# Antibody Fv changes against Natrialbaceae CheW

Target, the CheW protein of Natrialbaceae: MSTTKQTTDDLRTNVLEFALGENRYCVDIGYIAEIVDTADLTAVPNTADHVEGVMDLRGETTKIVNLRKIFGEDDGETLGSRIIVFKRKQDSKERIGWLADEVNQVREIQLQEVDTSVEGDGIAGVIRRDDDFVLWINPTDVRV

Starting Fv, numbered sequentially along each chain: VH: EVQLQQSGAELVKAGASVKLSCPASGLTVIITRAHWVKQRPEQGLEWIGRIKMYKGTTKFDPKFQGKATITADTSSNTAYLQLSSLTSEDTAVYYCARTWEAFSTYWGQGTTLTVSS VL: DIQMTQSSSSFSVSLGDRVTITCKATEDVKKSVAWYQQKPGSAPRLLISGASTLETGVPSRFSGSGSGKDYTLSITSLQTEDVATYYCQQQRKGKWTFGGGTKLEIK

Folding the sequences together gives this model.
């Protein structure tokens, strides 16, 4: 009966908020398999600068990507304390994890509060809070 | 579509200052940087510096400290390069570029600066 | 600071050639390398990012490779529109450094 009245503006989704440097980010929790503490990584030669290495998680090799380097927040010294591990892509055997400085909280957002006029690879939109912002990231678009 | 439309050519006397502009559209100020690059006639590309558009923080090549000032206006999505105490060595084309590190980089068409005696 | 050296300032080339342009960094730049094409009177055009990632709209005859300190831009089957100057660039730690450029000229 009311299905024709439901639009993207009425939809809600849950996002995980996390920090890199001075900036705050979020990603839809539907992409996330788990969150773990950063442990020793096994370096892999001839990979891109943002690939810090691999990690074994319950028998699965996971490629660990340093988002500070991708987003220009790298100070050269800091390795994030947490890893956000993503669900495997349907066409991929490779599991991906993102290093983050902090993992804050899960929040519900209404899609109508997201400014989607922002353009750029990997950006789904911006959520403004008073004098701050949270950058909503589409993990499938981040080049790893 | 991303567009960077730099300000027009300038002819300025030695000793004066000039401020060049690089308004952009199709790009966010939130996470992107603006870079300025100098190219003297028949010479290579020299990086001057960059600004984080939203945070306003800058980095410069040491050669340009004291010569160049880089600013941003987030409401107009515009980066600026100011050059002081102009000499003939400042005669060049000045390019702006916008990027979110590790992603694509977009360039303006360049602004020709000619410094006359 | 990191320096980027392109050993050749120019090449004389023929249409259809395979051309290889090299760039050497003074330290490991971990594939944070871009390649640019510049024609007279025009802004630099990004061809390759991350040492090997081809940018949208760039012909597949262009490719990039390398790791550590040593990087290469290759052009297969050179065409007239490929006559230009090519620059490598490193981007580590928020700073840019350009190589000196390599100009391609048709024989």
């Amino acid at each position: 009966m009311s299905t024709t009245k439901q639009t993207t503006d009425d939809l809600r989704t849950n996002v995980l908020e996390f920090a890199l440097g001075e900036n705050r980010y979020c990603v839809d929790i539907g992409y996330i398999a788990e969150i773990v503490d950063t442990a020793d990584l096994t370096a892999v030669p001839n990979t891109a600068d943002h690939v810090e290495g691999v990690m074994d998680l319950r028998g699965e090799t996971t490629k660990i990507v340093n988002l500070r380097k991708i987003f220009g927040e790298d100070d050269g010294e800091t390795l994030g304390s947490r890893i956000i591990v993503f669900k495997r892509k349907q066409d991929s055997k490779e599991r991906i994890g993102w290093l983050a400085d902090e993992v804050n909280q899960v929040r519900e957002i209404q899609l109508q509060e997201v400014d989607t006029s922002v353009e750029g690879d990997g950006i789904a939109g911006v959520i403004r809070r008073d004098d701050d912002f949270v950058l909503w990231i589409n993990p499938t678009d981040v080049r790893v | 579509e991303v567009q960077l439309q730099q300000s027009g050519a300038e002819l300025v006397k030695a000793g004066a200052s000039v401020k060049l502009s690089c308004p952009a559209s199709g790009l966010t100020v939130i996470i992107t940087r603006a870079h300025w690059v100098k190219q003297r006639p028949e010479q290579g590309l020299e990086w001057i510096g960059r600004i984080k558009m939203y945070k306003g923080t800058t980095k410069f090549d040491p050669k340009f400290q004291g010569k160049a000032t880089i600013t941003a206006d987030t409401s107009s999505n515009t980066a600026y390069l100011q050059l002081s105490s102009l000499t003939s060595e400042d005669t060049a084309v000045y390019y702006c570029a916008r990027t979110w590190e590790a992603f694509s980089t977009y360039w303006g068409q360049g602004t020709t600066l000619t410094v006359s005696s | 600071d990191i320096q980027m050296t392109q050993s050749s300032s120019s090449f004389s080339v023929s249409l259809g050639d395979r051309v290889t342009i090299t760039c050497k960094a003074t330290e490991d730049v971990k594939k944070s390398v871009a390649w640019y094409q510049q024609k007279p009177g025009s802004a630099p055009r990004l061809l390759i990012s991350g040492a090997s990632t081809l940018e949208t709209g760039v012909p597949s005859r262009f490719s990039g490779s390398g790791s550590g300190k040593d990087y290469t831009l290759s052009i297969t089957s050179l065409q007239t529109e490929d006559v230009a100057t090519y620059y490598c660039q490193q981007q580590r730690k928020g700073k840019w450094t350009f190589g000196g450029g390599t100009k391609l000229e048709i024989k």

All structures and binding effects here came from computational prediction, and none was measured.

## Heavy-chain T105S

Heavy-chain T105S, in CDR-H3, was predicted to enhance binding. The starting Fv had no reliable placement on CheW, whereas this mutant did. S105 itself made no stable target contact, so the contacts did not explain the gain. The mutant became the parent sequence.

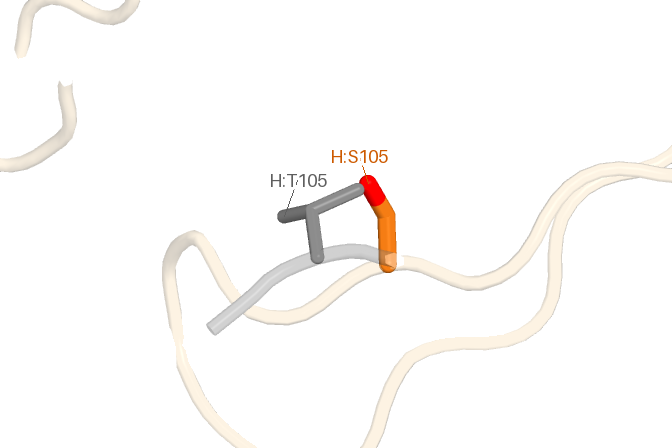
Heavy-chain T105S, with the old side chain gray and the new one orange; target residues, blue in these close-ups, are too distant to appear. Throughout, dashed lines are the polar contacts of just the one model drawn; the discussion ignores those that don't recur across predictions.

## Heavy-chain G26N

In the computational screen, heavy-chain G26N weakened binding greatly and was dropped. G26, in CDR-H1, had only grazed target E119, yet the mutant could not be placed reliably. The loop may have needed glycine's backbone freedom.

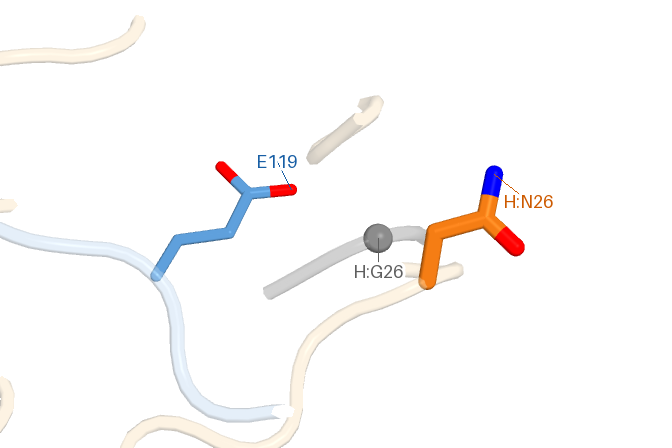
Heavy-chain G26N with target E119.

## Heavy-chain A102I

With heavy-chain A102I, the modelled complex was tighter. This CDR-H3 residue kept its backbone-to-backbone hydrogen bond with target I70 and now also packed against it, a hydrophobic contact that plausibly helped. Target R143 gained packing from heavy-chain F103 and a salt bridge with light-chain E55. The change was carried forward.

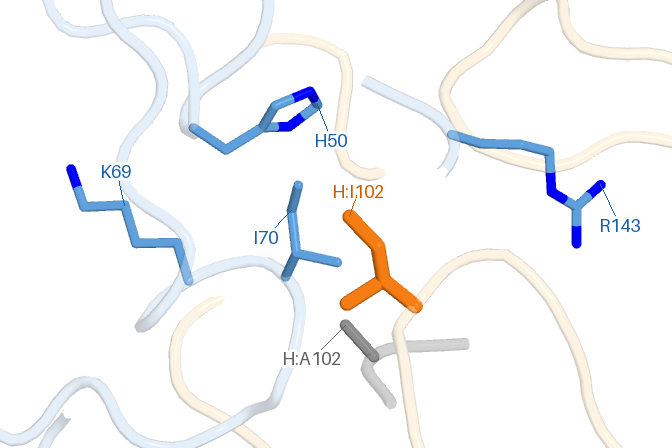
Heavy-chain A102I with target H50, K69, I70 and R143.

## Heavy-chain F103R

Heavy-chain F103R diminished predicted binding and was not kept. F103 had rested against target R143 and hydrogen-bonded to it through the backbone. Arginine still packed there but brought two positive charges together, probably unfavorably. The pose shifted, and light-chain K30 and K31 lost their contacts with target D49 and N46, respectively.

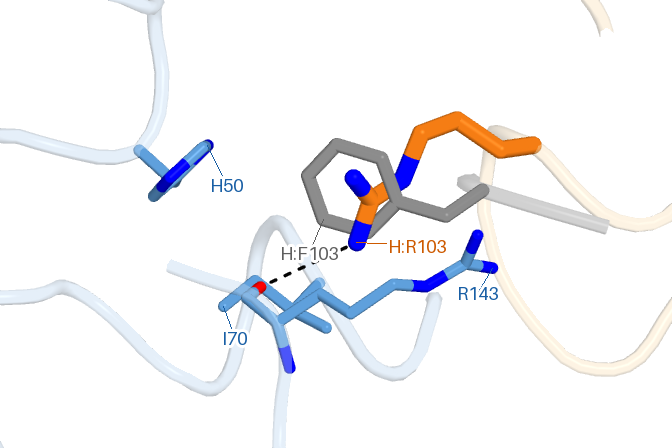
Heavy-chain F103R with target H50, I70 and R143.

## Heavy-chain I30V

Heavy-chain I30V was predicted to leave binding about the same. I30, in CDR-H1, had packed against target F133 and L135, while the shorter valine reached only F133. Heavy-chain I31 also lost contact with target I123. These losses appeared tolerable, but the parent sequence stayed.

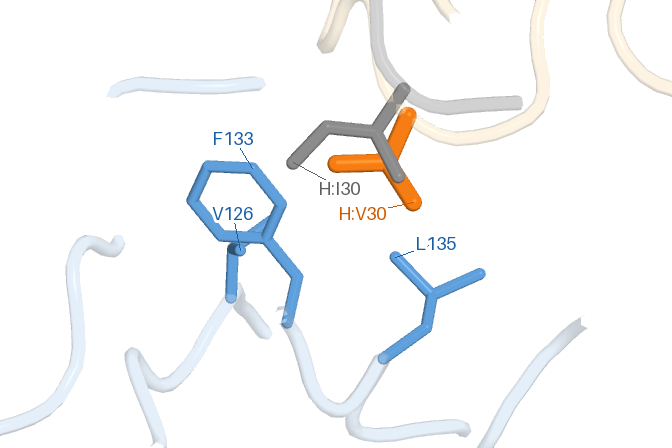
Heavy-chain I30V with target V126, F133 and L135.

## Heavy-chain I102M / light-chain K30H

When heavy-chain I102M and light-chain K30H were introduced, the modelled complex was far weaker, with no dependable pose. Heavy-chain I102 had held target I70, and light-chain K30, in CDR-L1, had held target D49, each through packing and a backbone hydrogen bond. Flexible methionine or ring-shaped histidine could have disturbed either anchor. Both were discarded.

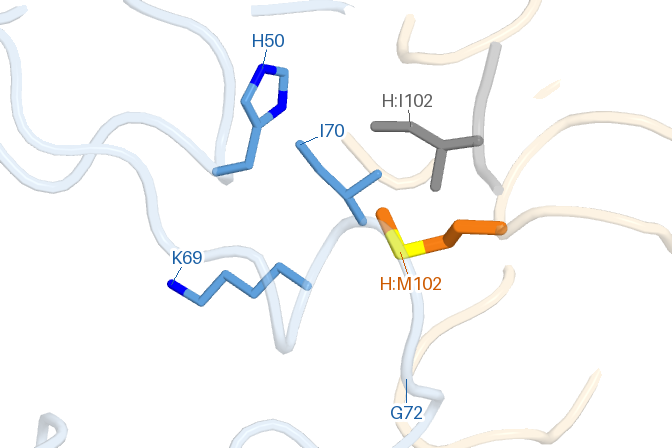
Heavy-chain I102M with target H50, K69, I70 and G72.

## Heavy-chain R33K

Predicted binding was essentially unaffected by heavy-chain R33K, in CDR-H1. Lysine preserved arginine's hydrogen bond to the target F71 backbone and added packing against target G72. Either donor apparently served, and R33 remained.

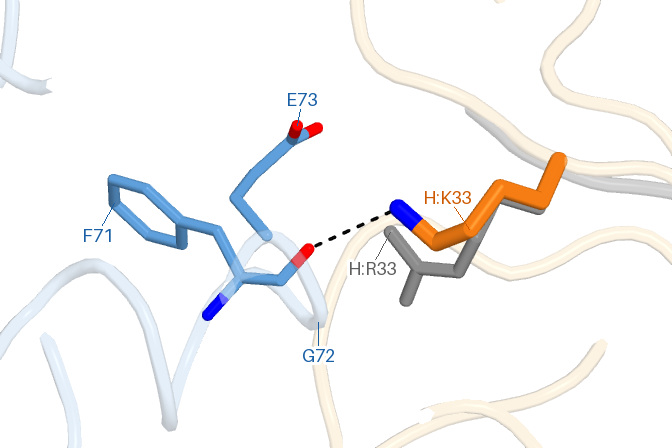
Heavy-chain R33K with target F71, G72 and E73.

## Heavy-chain W100V

The screen predicted little effect from heavy-chain W100V, which was not adopted. In CDR-H3, tryptophan had covered target F71 and G120 through I123, whereas valine only brushed this patch. Heavy-chain K52 lost a salt bridge with target E73. Possibly in compensation, heavy-chain K55 bonded to the target E22 backbone, and heavy-chain E101 packed against target G120 and D121 without its earlier charge conflict.

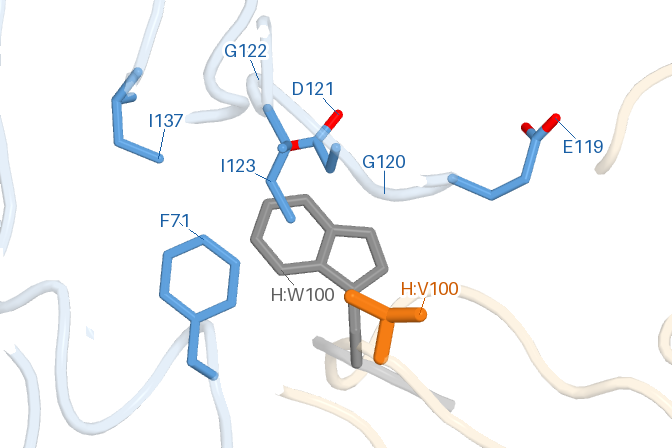
Heavy-chain W100V with target F71 and E119 through I123.

## Heavy-chain E101D

Heavy-chain E101D gave a tighter predicted complex and became the parent sequence. Like glutamate, aspartate packed against target I70 and F71 and sat near the negative target D121. The shorter side chain may have let the Fv settle differently: heavy-chain K59 gained a salt bridge with target D74, and heavy-chain R33 packed against target G72, although heavy-chain I31 left target I123.

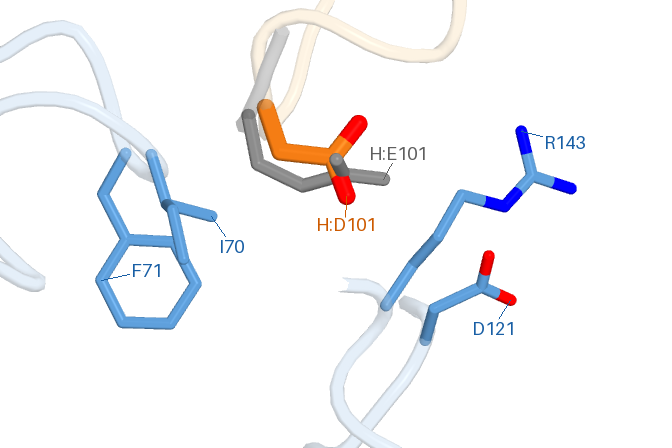
Heavy-chain E101D with target I70, F71, D121 and R143.

## Heavy-chain I30Y/K52H

Heavy-chain I30Y/K52H left computed binding much as it was. Tyrosine kept isoleucine's contacts with target V126 and F133, adding packing and a hydrogen bond with target R128. In CDR-H2, the largely uncharged histidine gave up lysine's salt bridge with target E22. Gain and loss may have cancelled, and neither change was kept.

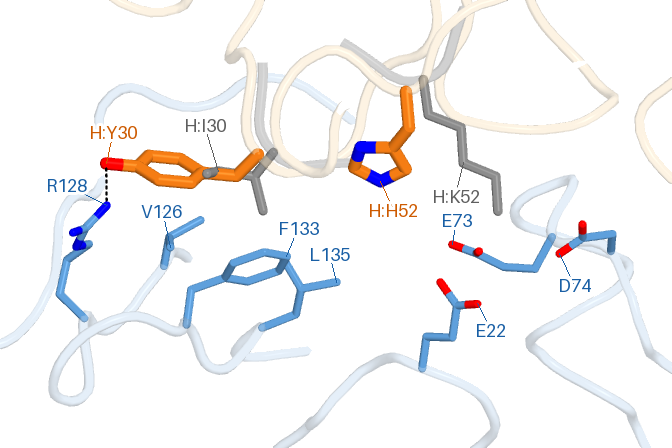
Heavy-chain I30Y/K52H with target E22, V126, R128 and F133.

## Heavy-chain I30L

Heavy-chain I30L was predicted to make little difference and was set aside. Leucine packed against target V126 and F133 just as isoleucine had, suggesting that this surface did not depend on a particular branching pattern.

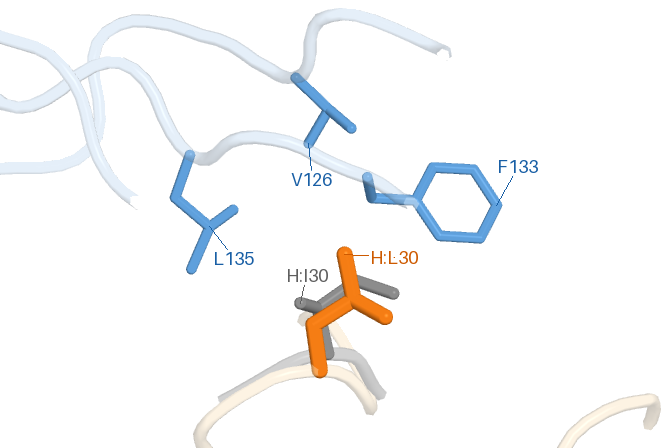
Heavy-chain I30L with target V126, F133 and L135.

## Heavy-chain W100E

With heavy-chain W100E, the modelled complex was much weaker, and the change was rejected. Glutamate lost tryptophan's packing and placed a negative charge beside target D121. Salt bridges from heavy-chain K59 to target D74 and light-chain E55 to target R143 also disappeared. Since valine had been tolerated, charge was a likelier cause than reduced size.

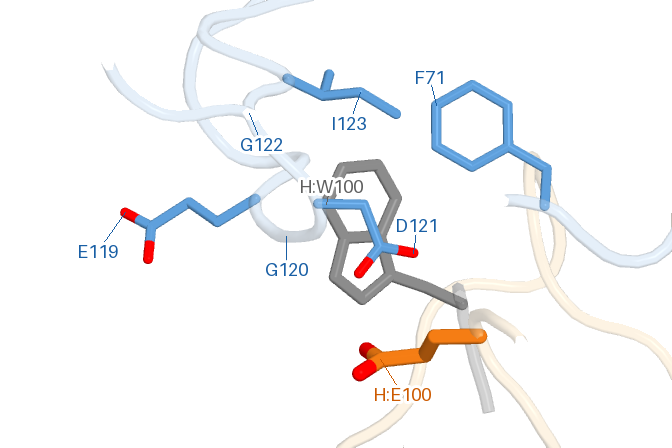
Heavy-chain W100E with target F71 and E119 through I123.

## Light-chain S49R/R92Q

Light-chain S49R/R92Q sharply diminished predicted binding and was discarded. Framework S49 had only skimmed target R143. Arginine put a like charge there, and the salt bridge from light-chain E55 to that residue vanished. In CDR-L3, glutamine reduced R92's salt bridge with target D49 to a hydrogen bond. Both changes plausibly hurt, but their shares were unknown.

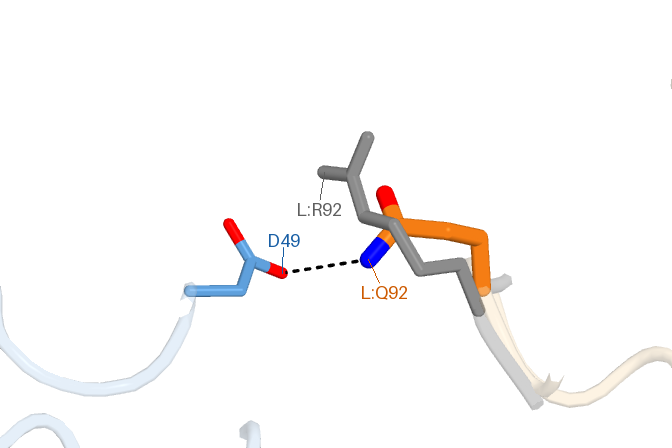
Light-chain R92Q with target D49.

## Heavy-chain K55R/W100I

In the screen, heavy-chain K55R/W100I was predicted to strengthen binding. In CDR-H2, arginine kept lysine's salt bridge with target D132, packed against target E22, and hydrogen-bonded to target N23 and the E22 backbone. Isoleucine traded tryptophan's broad footprint for packing against target E119. Heavy-chain D101 bonded to the target D121 backbone and heavy-chain F103 packed against that aspartate, while light-chain E55 lost its salt bridge. Neither change was tested alone, and both were carried forward.

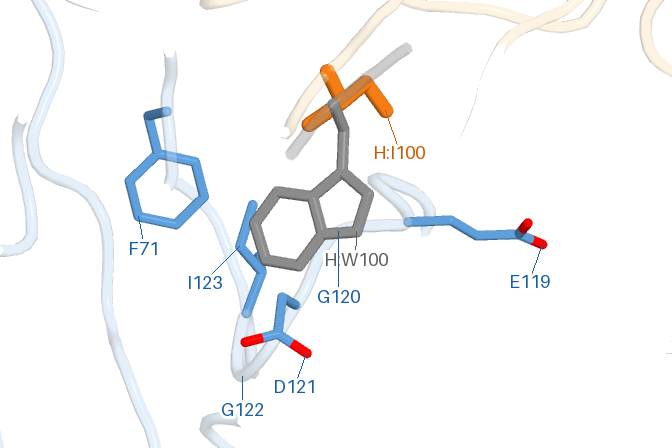
Heavy-chain W100I with target F71 and E119 through I123.

## Heavy-chain I30V

Introduced into the updated parent sequence, heavy-chain I30V gave a predicted complex of about the same strength. Valine retained isoleucine's packing against target V126, R128 and F133, so the extra carbon seemed dispensable. I30 nevertheless stayed.

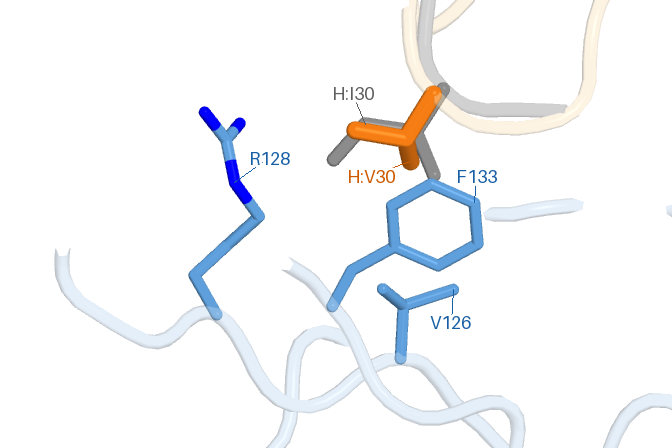
Heavy-chain I30V with target V126, R128 and F133.

## Heavy-chain K52R / light-chain K30I

Heavy-chain K52R with light-chain K30I diminished computed binding and was not retained. Arginine kept the salt bridge with target E22 and added one with target E73, shifting its packing there. Isoleucine preserved lysine's contacts with target D49 but removed a positive charge near that acid. Elsewhere, heavy-chain R50 lost its salt bridge with target D74, heavy-chain I31 left target F71, and light-chain S67 stopped packing against target N46. These losses may have outweighed the new bridge, though neither change could be singled out.

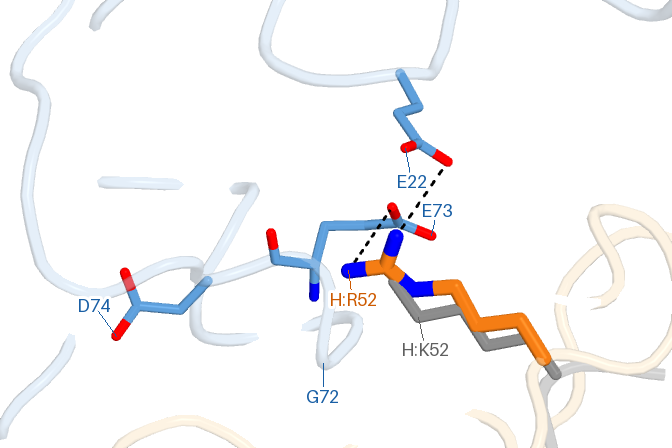
Heavy-chain K52R with target E22, G72, E73 and D74.

## Final design and target preferences

The best design carried heavy-chain K55R/W100I/E101D/A102I/T105S. It had a confidently modelled interface and was predicted to bind far better than the start.

Final sequence: VH: EVQLQQSGAELVKAGASVKLSCPASGLTVIITRAHWVKQRPEQGLEWIGRIKMYRGTTKFDPKFQGKATITADTSSNTAYLQLSSLTSEDTAVYYCARTIDIFSSYWGQGTTLTVSS VL: DIQMTQSSSSFSVSLGDRVTITCKATEDVKKSVAWYQQKPGSAPRLLISGASTLETGVPSRFSGSGSGKDYTLSITSLQTEDVATYYCQQQRKGKWTFGGGTKLEIK

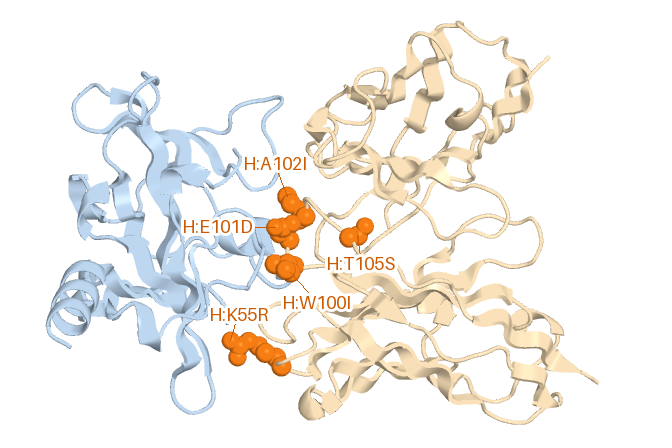
The final complex, with the target pale blue, the binder pale orange and the changed side chains as orange spheres.

The predictions favored hydrophobic packing at the target's helical I70 and F71, supplied by heavy-chain I102 and I31, with the short D101 alongside and backbone hydrogen bonds from heavy-chain I102 and R33. The target strand surface at V126 and F133 accepted isoleucine, leucine or valine at heavy-chain 30. Heavy-chain 100 tolerated nonpolar side chains of very different sizes.

Around this core, the models favored positive residues facing the target's acidic loops and strand. Heavy-chain R50 and K59 met target D74, heavy-chain K52 and R55 met target E22 and D132, and light-chain K30 and R92 met target D49. Light-chain K31 and S67 supplied hydrogen bonds to target N46.

The predictions argued against a new acid at heavy-chain 100 beside target D121, and against arginine near target R143, where heavy-chain F103 was preferred. They also favored keeping heavy-chain G26 and S105, despite their minimal direct contact with the target.